The binder covers a largely helical patch on SecB, a bacterial protein-export chaperone. Nonpolar and aromatic side chains make up much of this surface, with an asparagine and two basic residues among them and a strand from near the N-terminus alongside.

Target sequence: MQSASFSIINYQFDEVYINLHNYKEGDLGILFTTKGVFQKDKKVFELIFSVSLQHENTEPFVRINCKGLFEFKNVETIEDIPDFFYKNSIAILFPYVRAYISLVTTQANVPGIILPTYNLSSLEEKLRNNTTEA

Starting design, a 67-residue minibinder: SRLWRRLRRLRRQARRVGGRVGAIALDILDFAEAIIEHAERTGQMTEEVRDNYDLVFDHVQEQLDAQ

Modelled complex:
């Protein structure tokens, strides 16, 4: 019996939205979502990490999607995915997402936004609850 | 341990590389350190967990080596 393992194949920012007409003074809201799709035939997990920046009662002025692709060994079904994968996959992607948000807000010449260090357990729970098998 | 030696070595390399790639690598390593410390403290450090951290470190190594 071989232990289950994963490795990252690729990551990509495949959707970036910036609309500074929605930028306002006031309290900043940062909304995170994580979603997963396990491709059973390919043994590949697609993690979609989404971030929206918006001020209170406004539309987002920044929204991005980061898609991470992970491959598994010794995993046949979604139930075989090791518990540790959910935290580690997020730990790999979050730094890329944080750096990208800082880049795009700074380059748009608004006050740069650095995503705070987030509680990985909350993101992990969202990922587990939003993961499906295809 | 082997994981802790590897983490320290990668951190040194990330600082030498610098820039955006180095900063992202250091951030990944900081997250990994926090998770490993928690797993050790709570007795959740299994062989499977150790092997998977080697793969996380492999990713960081690859990104740094590409510089």
């Amino acid at each position: 019996m071989q232990s289950a393992s994963f490795s990252i194949i690729n990551y990509q920012f495949d959707e970036v939205y910036i609309n500074l007409h929605n930028y306002k003074e006031g309290d900043l809201g940062i909304l995170f979502t994580t979603k997963g799709v396990f491709q059973k035939d390919k043994k590949v997990f697609e993690l979609i990490f989404s971030v929206s920046l918006q001020h209170e009662n406004t539309e987002p002025f920044v929204r991005i999607n980061c898609k991470g692709l992970f491959e598994f060994k010794n995993v046949e079904t979604i139930e075989d995915i090791p518990d540790f994968f959910y935290k580690n996959s997020i730990a790999i992607l979050f730094p890329y997402v944080r750096a990208y948000i800082s880049l795009v807000t700074t380059q748009a010449n608004v006050p740069g936004i650095i995503l705070p260090t987030y509680n990985l357990s909350s993101l992990e729970e969202k990922l587990r609850n939003n993961t499906t098998e295809a | 341990s082997r994981l802790w030696r590897r983490l320290r070595r990668l951190r040194r390399q990330a600082r030498r590389v610098g820039g955006r790639v180095g900063a992202i690598a250091l951030d990944i390593l900081d997250f990994a350190e926090a998770i490993i410390e928690h797993a050790e403290r709570t007795g959740q450090m299994t062989e499977e967990v150790r092997d998977n951290y080697d793969l996380v470190f492999d990713h960081v190594q690859e990104q740094l080596d590409a510089q």

The binder's second helix lies across the target's Ala91, Phe94, Pro95 and Tyr96, while its third reaches Phe84, Asn88, Ile92 and the N-terminal strand. All structures and binding outcomes here come from computation, and none has been measured.

## Variant 1: D27P/F31L

D27P/F31L is predicted to destabilize the complex relative to the start. In the binder's second helix, Asp27 forms a salt bridge with target Arg98, and Phe31 lies against target Ala91, Phe94, Pro95, Thr117 and Leu120. The variant cannot be placed reliably. Proline removes the charge and may distort the helix, while leucine offers less surface, so either could be responsible.

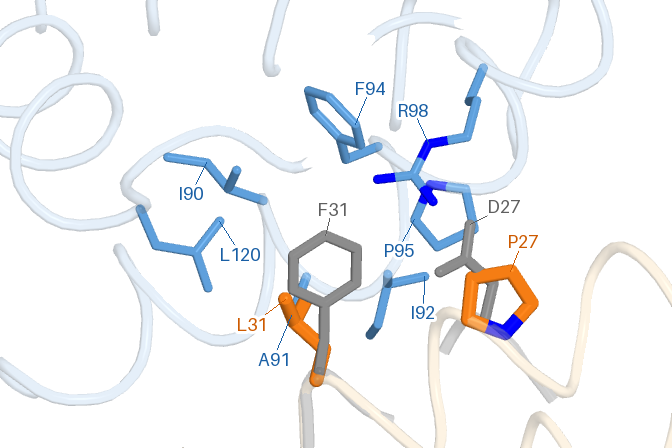
D27P/F31L laid onto the earlier pose, with old side chains gray, new ones orange and target residues, including Phe94, Pro95 and Arg98, blue. Throughout, dashed lines are the polar contacts of just the one model drawn; a bond that most other predictions lack is treated as absent in the text.

## Variant 2: I28V/L55V

With I28V/L55V, predicted affinity is lower. Binder Ile28, in the second helix, rests on target Pro95 and Tyr96, and binder Leu55, in the third, meets target Ser5. No dependable pose emerges, but valine is shorter than either and a poorer helix former, which may cost packing or stability.

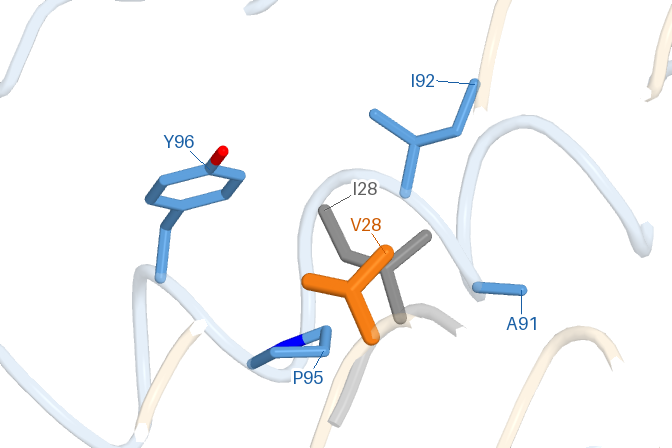
I28V beside target Ile92, Pro95 and Tyr96.

## Variant 3: L55V/V56E

The modelled interaction gets weaker with L55V/V56E. Binder Val56, in the third helix, makes a hydrophobic contact with target Ile92, where a partly buried glutamate would probably be costly. The new contacts are uncertain, and the effect of L55V cannot be separated out.

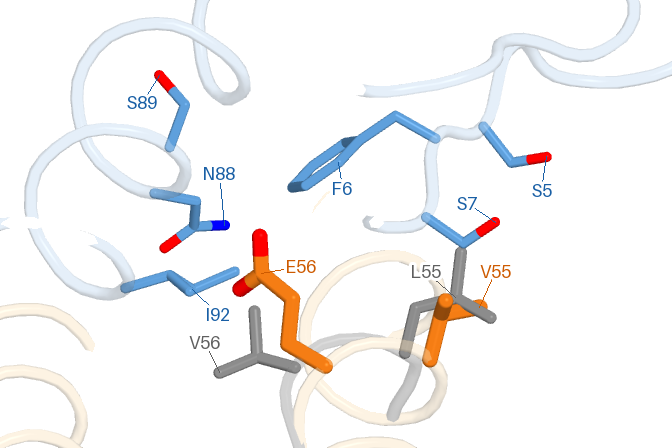
L55V/V56E overlaid on the earlier pose near target Ser5, Asn88 and Ile92.

## Variant 4: I28M/Y53M

I28M/Y53M is expected to be a weaker binder, so the start remains the best design so far. Binder Tyr53, in the third helix, touches and hydrogen-bonds to target Asn88. Methionine lacks that hydroxyl, and at position 28 it may be too flexible to sit as well on target Pro95 and Tyr96. There is no trustworthy pose to distinguish these explanations.

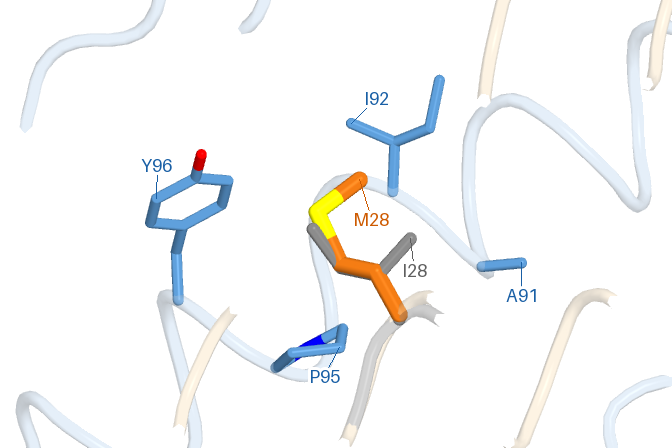
I28M superimposed on the earlier pose by target Pro95 and Tyr96.

## Variant 5: L55A

L55A is predicted to stabilize the complex and is carried forward. The binder's leucine lies against target Ser5, whereas the alanine only grazes Phe6. A large nonpolar side chain probably gains little beside a serine, and a small, helix-favoring one may let the third helix settle better. In keeping with that, binder Asn52 now rests against target Phe6, Phe84 and Asn88.

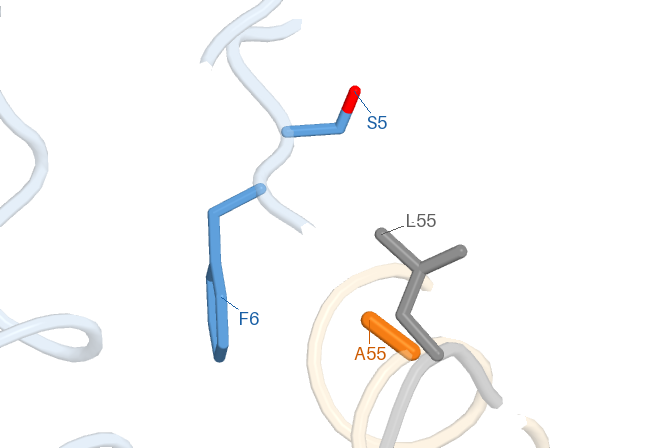
L55A next to target Ser5 and Phe6.

## Variant 6: H38Y/E48Y

Adding H38Y/E48Y to the L55A design makes predicted affinity much lower. Binder His38, in the second helix, brushes target Lys87, and binder Glu48, in the third, leans on target Phe84. Two tyrosines may be too bulky here, though the variant has no clear placement to confirm it.

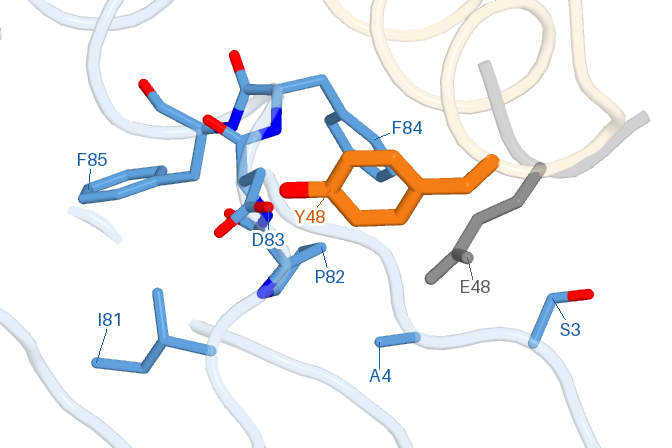
E48Y laid onto the earlier pose near target Ser3, Pro82 and Phe84.

## Variant 7: E48D/N52D

E48D/N52D is predicted to destabilize the complex severely. Both original binder residues contact target Phe84, and Asn52 also meets target Phe6 and Asn88. The new arrangement is unresolved. Plausibly, aspartate is too short at position 48, or its charge is unwelcome between aromatic rings at 52.

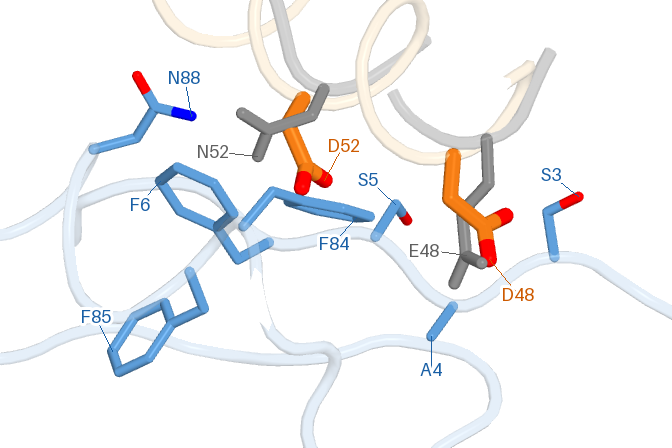
E48D/N52D overlaid on the earlier pose with target Phe6, Phe84 and Asn88.

## Variant 8: N52G

N52G weakens the modelled interaction and is not kept. It deletes the binder side chain that meets target Phe6, Phe84 and Asn88, and leaves the binding mode uncertain. Lost packing or a more flexible helix could explain the result in this sequence background.

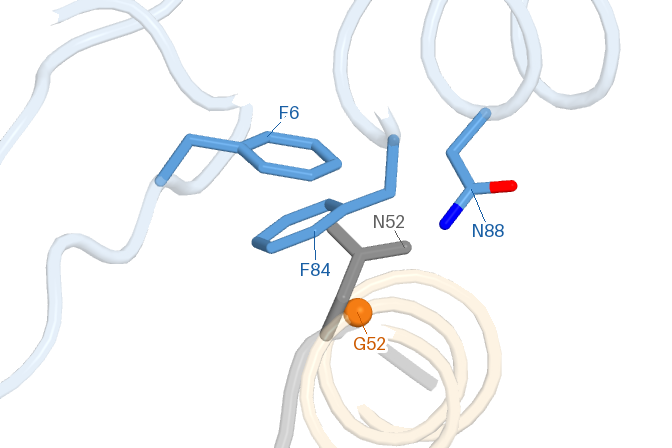
N52G among target Phe6, Phe84 and Asn88.

## Variant 9: Q63E

Predicted affinity is far lower with Q63E. Binder Gln63, late in the third helix, only skims target Tyr96, and the glutamate cannot be located with confidence. Added negative charge on an already acidic helix might matter, but the contacts do not explain so large a drop.

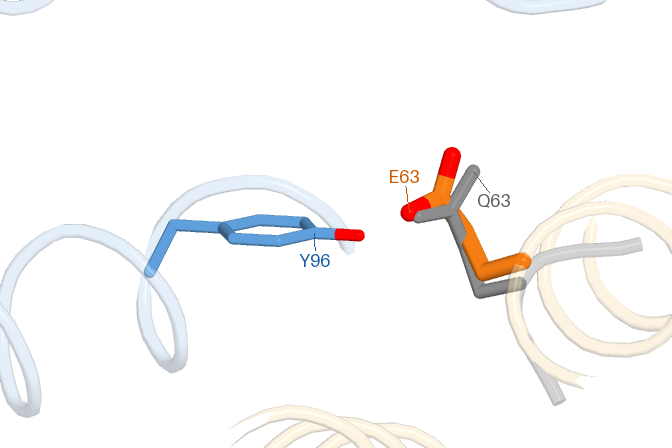
Q63E beside target Tyr96.

## Variant 10: D27W

D27W is expected to be a much weaker binder. Binder Asp27 sits against target Pro95 while pairing with Arg98. Tryptophan cannot make that salt bridge and needs much more room, and no convincing pose shows it gaining anything in return.

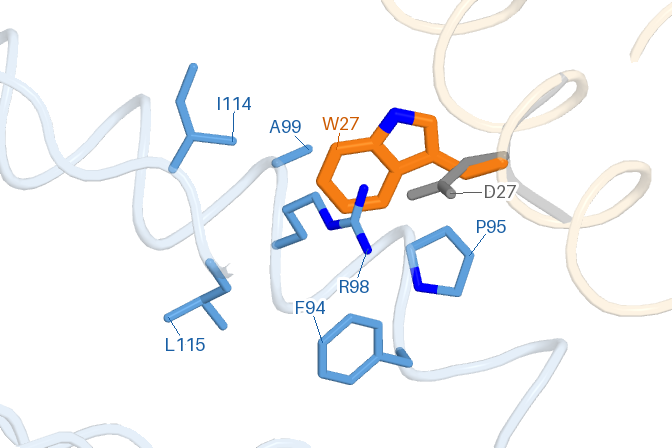
D27W superimposed on the earlier pose near target Pro95, Arg98 and Ile114.

## Variant 11: D27M

With D27M, the modelled interaction also gets far weaker. Its contacts are undetermined, but flexible methionine should be easier than tryptophan to fit beside target Pro95. That points toward the missing salt bridge to target Arg98 as a shared cause.

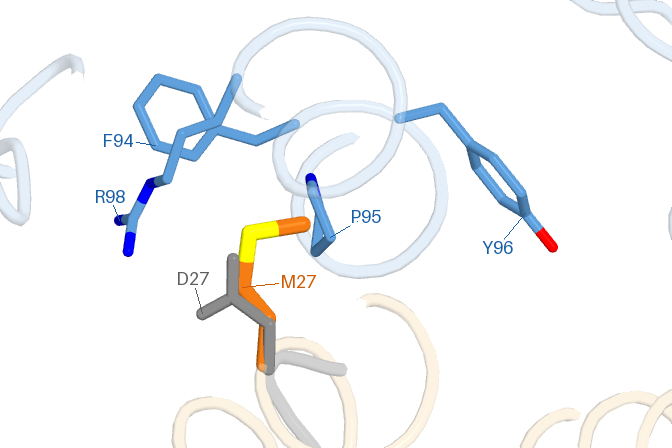
D27M laid onto the earlier pose by target Pro95 and Arg98.

## Variant 12: I24M

I24M is predicted to destabilize the complex greatly. Binder Ile24, in the second helix, nestles against target Pro95, Tyr96 and Ala99, and the variant yields no reliable pose. Since methionine is also nonpolar, isoleucine's compact, branched shape is probably what suits this spot.

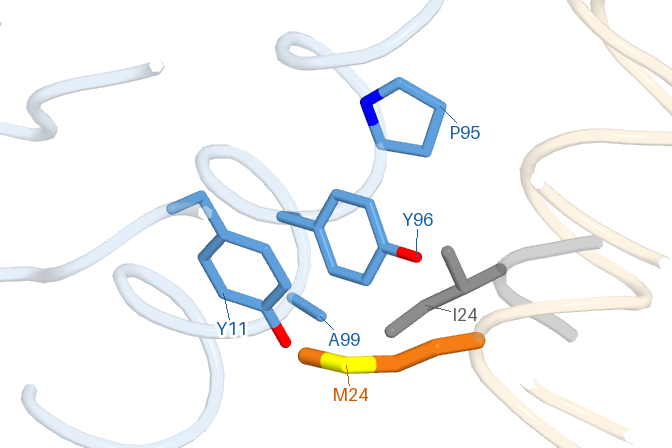
I24M near target Pro95, Tyr96 and Ala99.

## Variant 13: D27Q

D27Q lowers predicted affinity sharply. Glutamine can hydrogen-bond but has no negative charge to offer target Arg98, and the binder's placement is again unclear. Aromatic, aliphatic and neutral polar replacements all fare badly, which suggests that the charge on binder Asp27 matters.

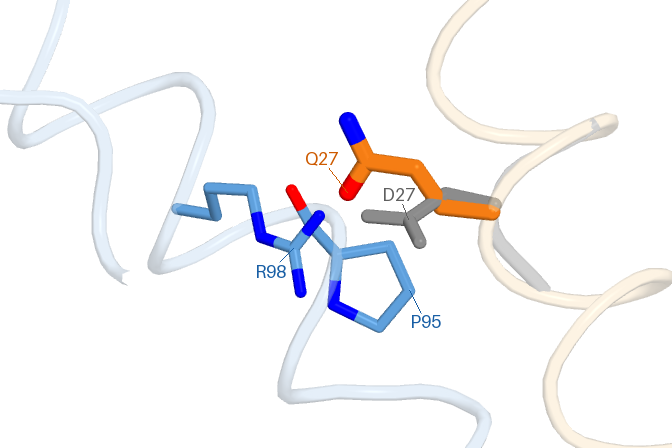
D27Q overlaid on the earlier pose with target Pro95 and Arg98.

## Variant 14: I35Q/H59Y

A much weaker binder is expected from I35Q/H59Y. Binder Ile35, in the second helix, contacts target Lys87 and Leu120, while binder His59, in the third, touches target Ile8 and hydrogen-bonds to Tyr96. Glutamine may give up nonpolar packing, and tyrosine may be too long to keep the hydrogen bond. The pose is unsettled, and neither mutation is tested alone.

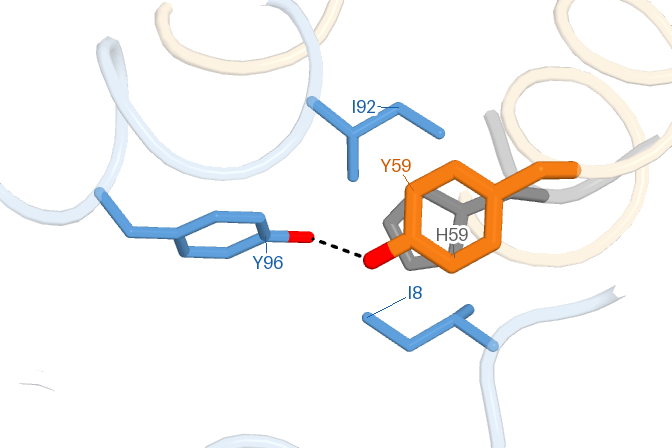
H59Y among target Ile8, Ile92 and Tyr96.

## Variant 15: E48M

E48M makes the modelled interaction much weaker. Binder Glu48 lies against target Phe84, which might seem a good partner for methionine, yet no credible pose results. The contact does not explain this, although the glutamate's charge may contribute at longer range.

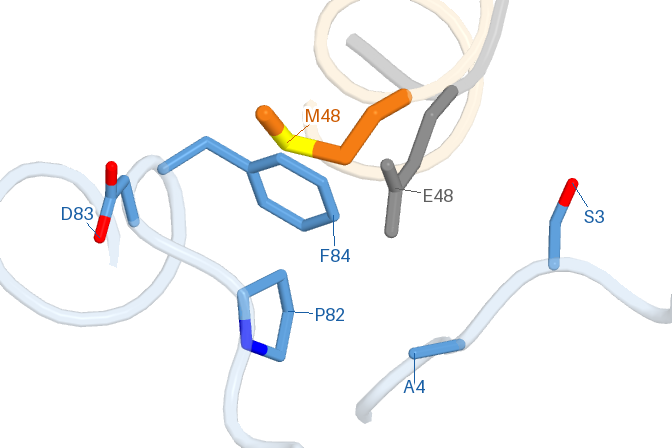
E48M superimposed on the earlier pose near target Ser3, Asp83 and Phe84.

## Variant 16: H38E

Predicted affinity is much higher with H38E, making H38E/L55A the best design so far. Binder His38 has only a glancing contact with target Lys87, and Glu38 has no persistent contact at all. Attraction to the nearby lysine is plausible, as is an effect on the binder's own helix, but no steady salt bridge to the target appears.

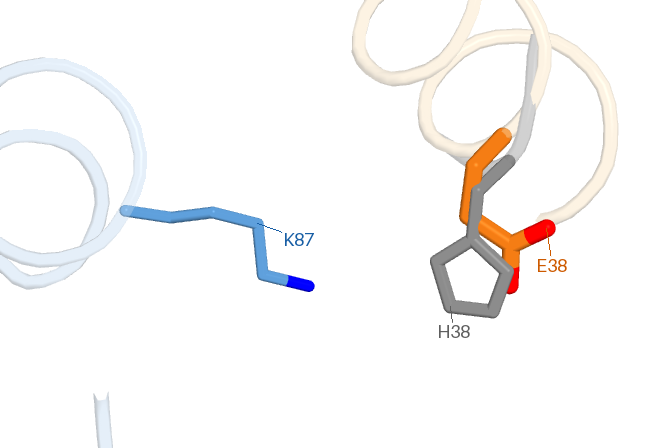
H38E beside target Lys87.

## Variant 17: F31Y/E48V

F31Y/E48V is expected to be a weaker binder than H38E/L55A. Binder Tyr31 keeps the phenylalanine's contacts and adds hydrogen bonds to target Arg98 and the backbone of Tyr118. Binder Val48 retains target Phe84 but loses the contact that Glu48 makes with Ser3 in this background. Elsewhere, binder Arg20 gains target Leu103, and binder Ile35 loses target Leu120. The new bonds may not repay the cost of burying a hydroxyl, or losing the glutamate may outweigh them.

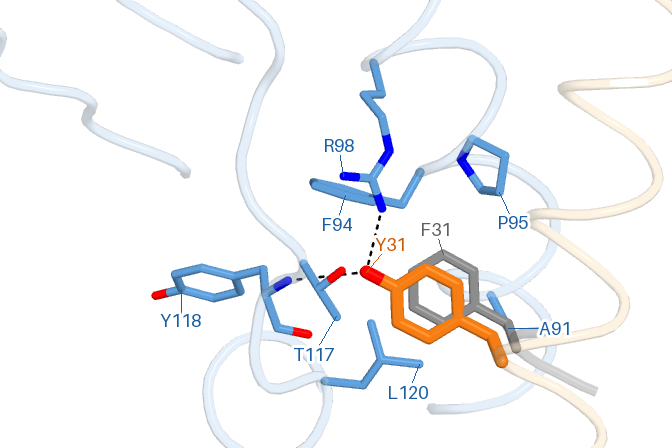
F31Y with target Phe94, Arg98, Tyr118 and Leu120.

## Variant 18: N52G/Y53I

N52G/Y53I is predicted to stabilize the complex greatly, and both mutations are kept. In H38E/L55A, binder Asn52 hydrogen-bonds to the backbone of target Ala4 and touches Phe84, while binder Tyr53 rests on target Asn88. Afterwards, the backbone of Gly52 hydrogen-bonds to Asn88, which Ile53 only brushes. Smaller side chains may let the helix approach more closely. N52G alone lowered predicted affinity in variant 8, so its effect appears to depend on Y53I, H38E or both, unless Y53I supplies the gain itself.

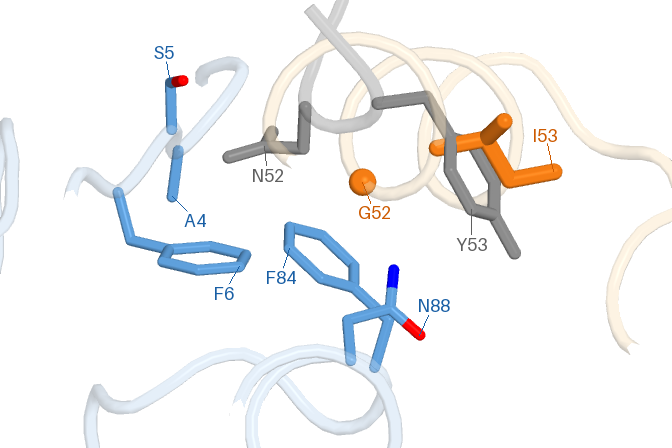
N52G/Y53I near target Ala4, Phe84 and Asn88.

## Variant 19: F31W/V56S

With F31W/V56S, the modelled interaction is far weaker than in the best design so far. Binder Trp31 still meets target Ala91, Phe94 and Leu120 but loses Pro95. Binder Ser56 keeps target Ile92 and exchanges valine's packing against Asn88 for a hydrogen bond. The pose shifts, perhaps because the larger ring fits poorly or serine gives less nonpolar support.

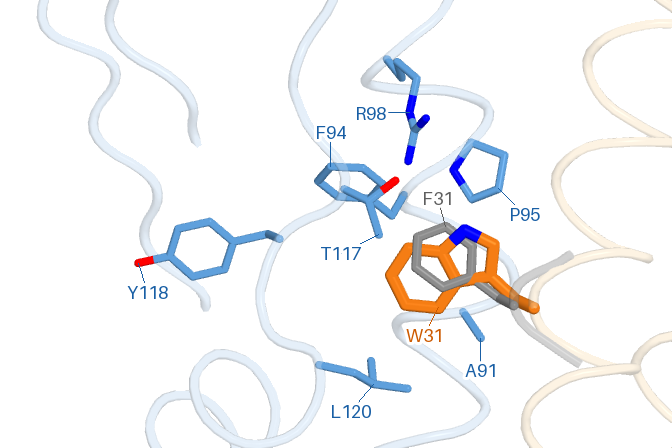
F31W among target Ala91, Phe94, Pro95 and Leu120.

## What the target wants

The best design overall is variant 18, which carries H38E/N52G/Y53I/L55A. Its interface is confidently modelled, and its predicted affinity is much higher than that of the start.

Final sequence: SRLWRRLRRLRRQARRVGGRVGAIALDILDFAEAIIEEAERTGQMTEEVRDGIDAVFDHVQEQLDAQ

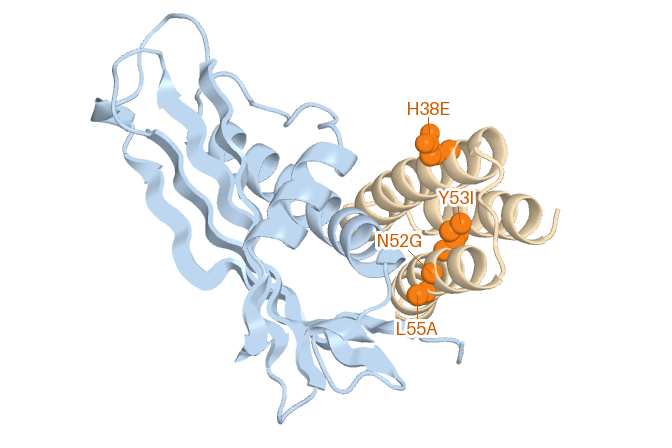
The final complex, with the target pale blue, the binder pale orange and side chains that differ from the start as orange spheres.

On the binder's second helix, the predictions favor branched nonpolar residues, Ile24 and Ile28, over target Pro95 and Tyr96, with Asp27 paired to target Arg98. They favor Phe31 against target Ala91, Phe94, Pro95 and Leu120, Ile35 beside target Lys87 and Asn88, and glutamate at the peripheral position 38. Single mutations support the choices at 24, 27 and 38, while the others rest on paired changes.

On the third helix, they favor Glu48 by target Phe84 and small residues at 52 and 55: glycine, accompanied by Ile53, offers its backbone to target Asn88, and alanine meets target Phe6. Binder Val56 supplies nonpolar contact with target Ile92, and binder His59 hydrogen-bonds to target Tyr96.

The predictions argue against removing the acid at binder position 27, using methionine at 24 or 48, or adding an acid at 63. Less directly, they disfavor resizing the ring at 31, an acid at 52 and polar residues at 56. Extra hydrogen bonds alone are no guarantee of higher predicted affinity on this surface.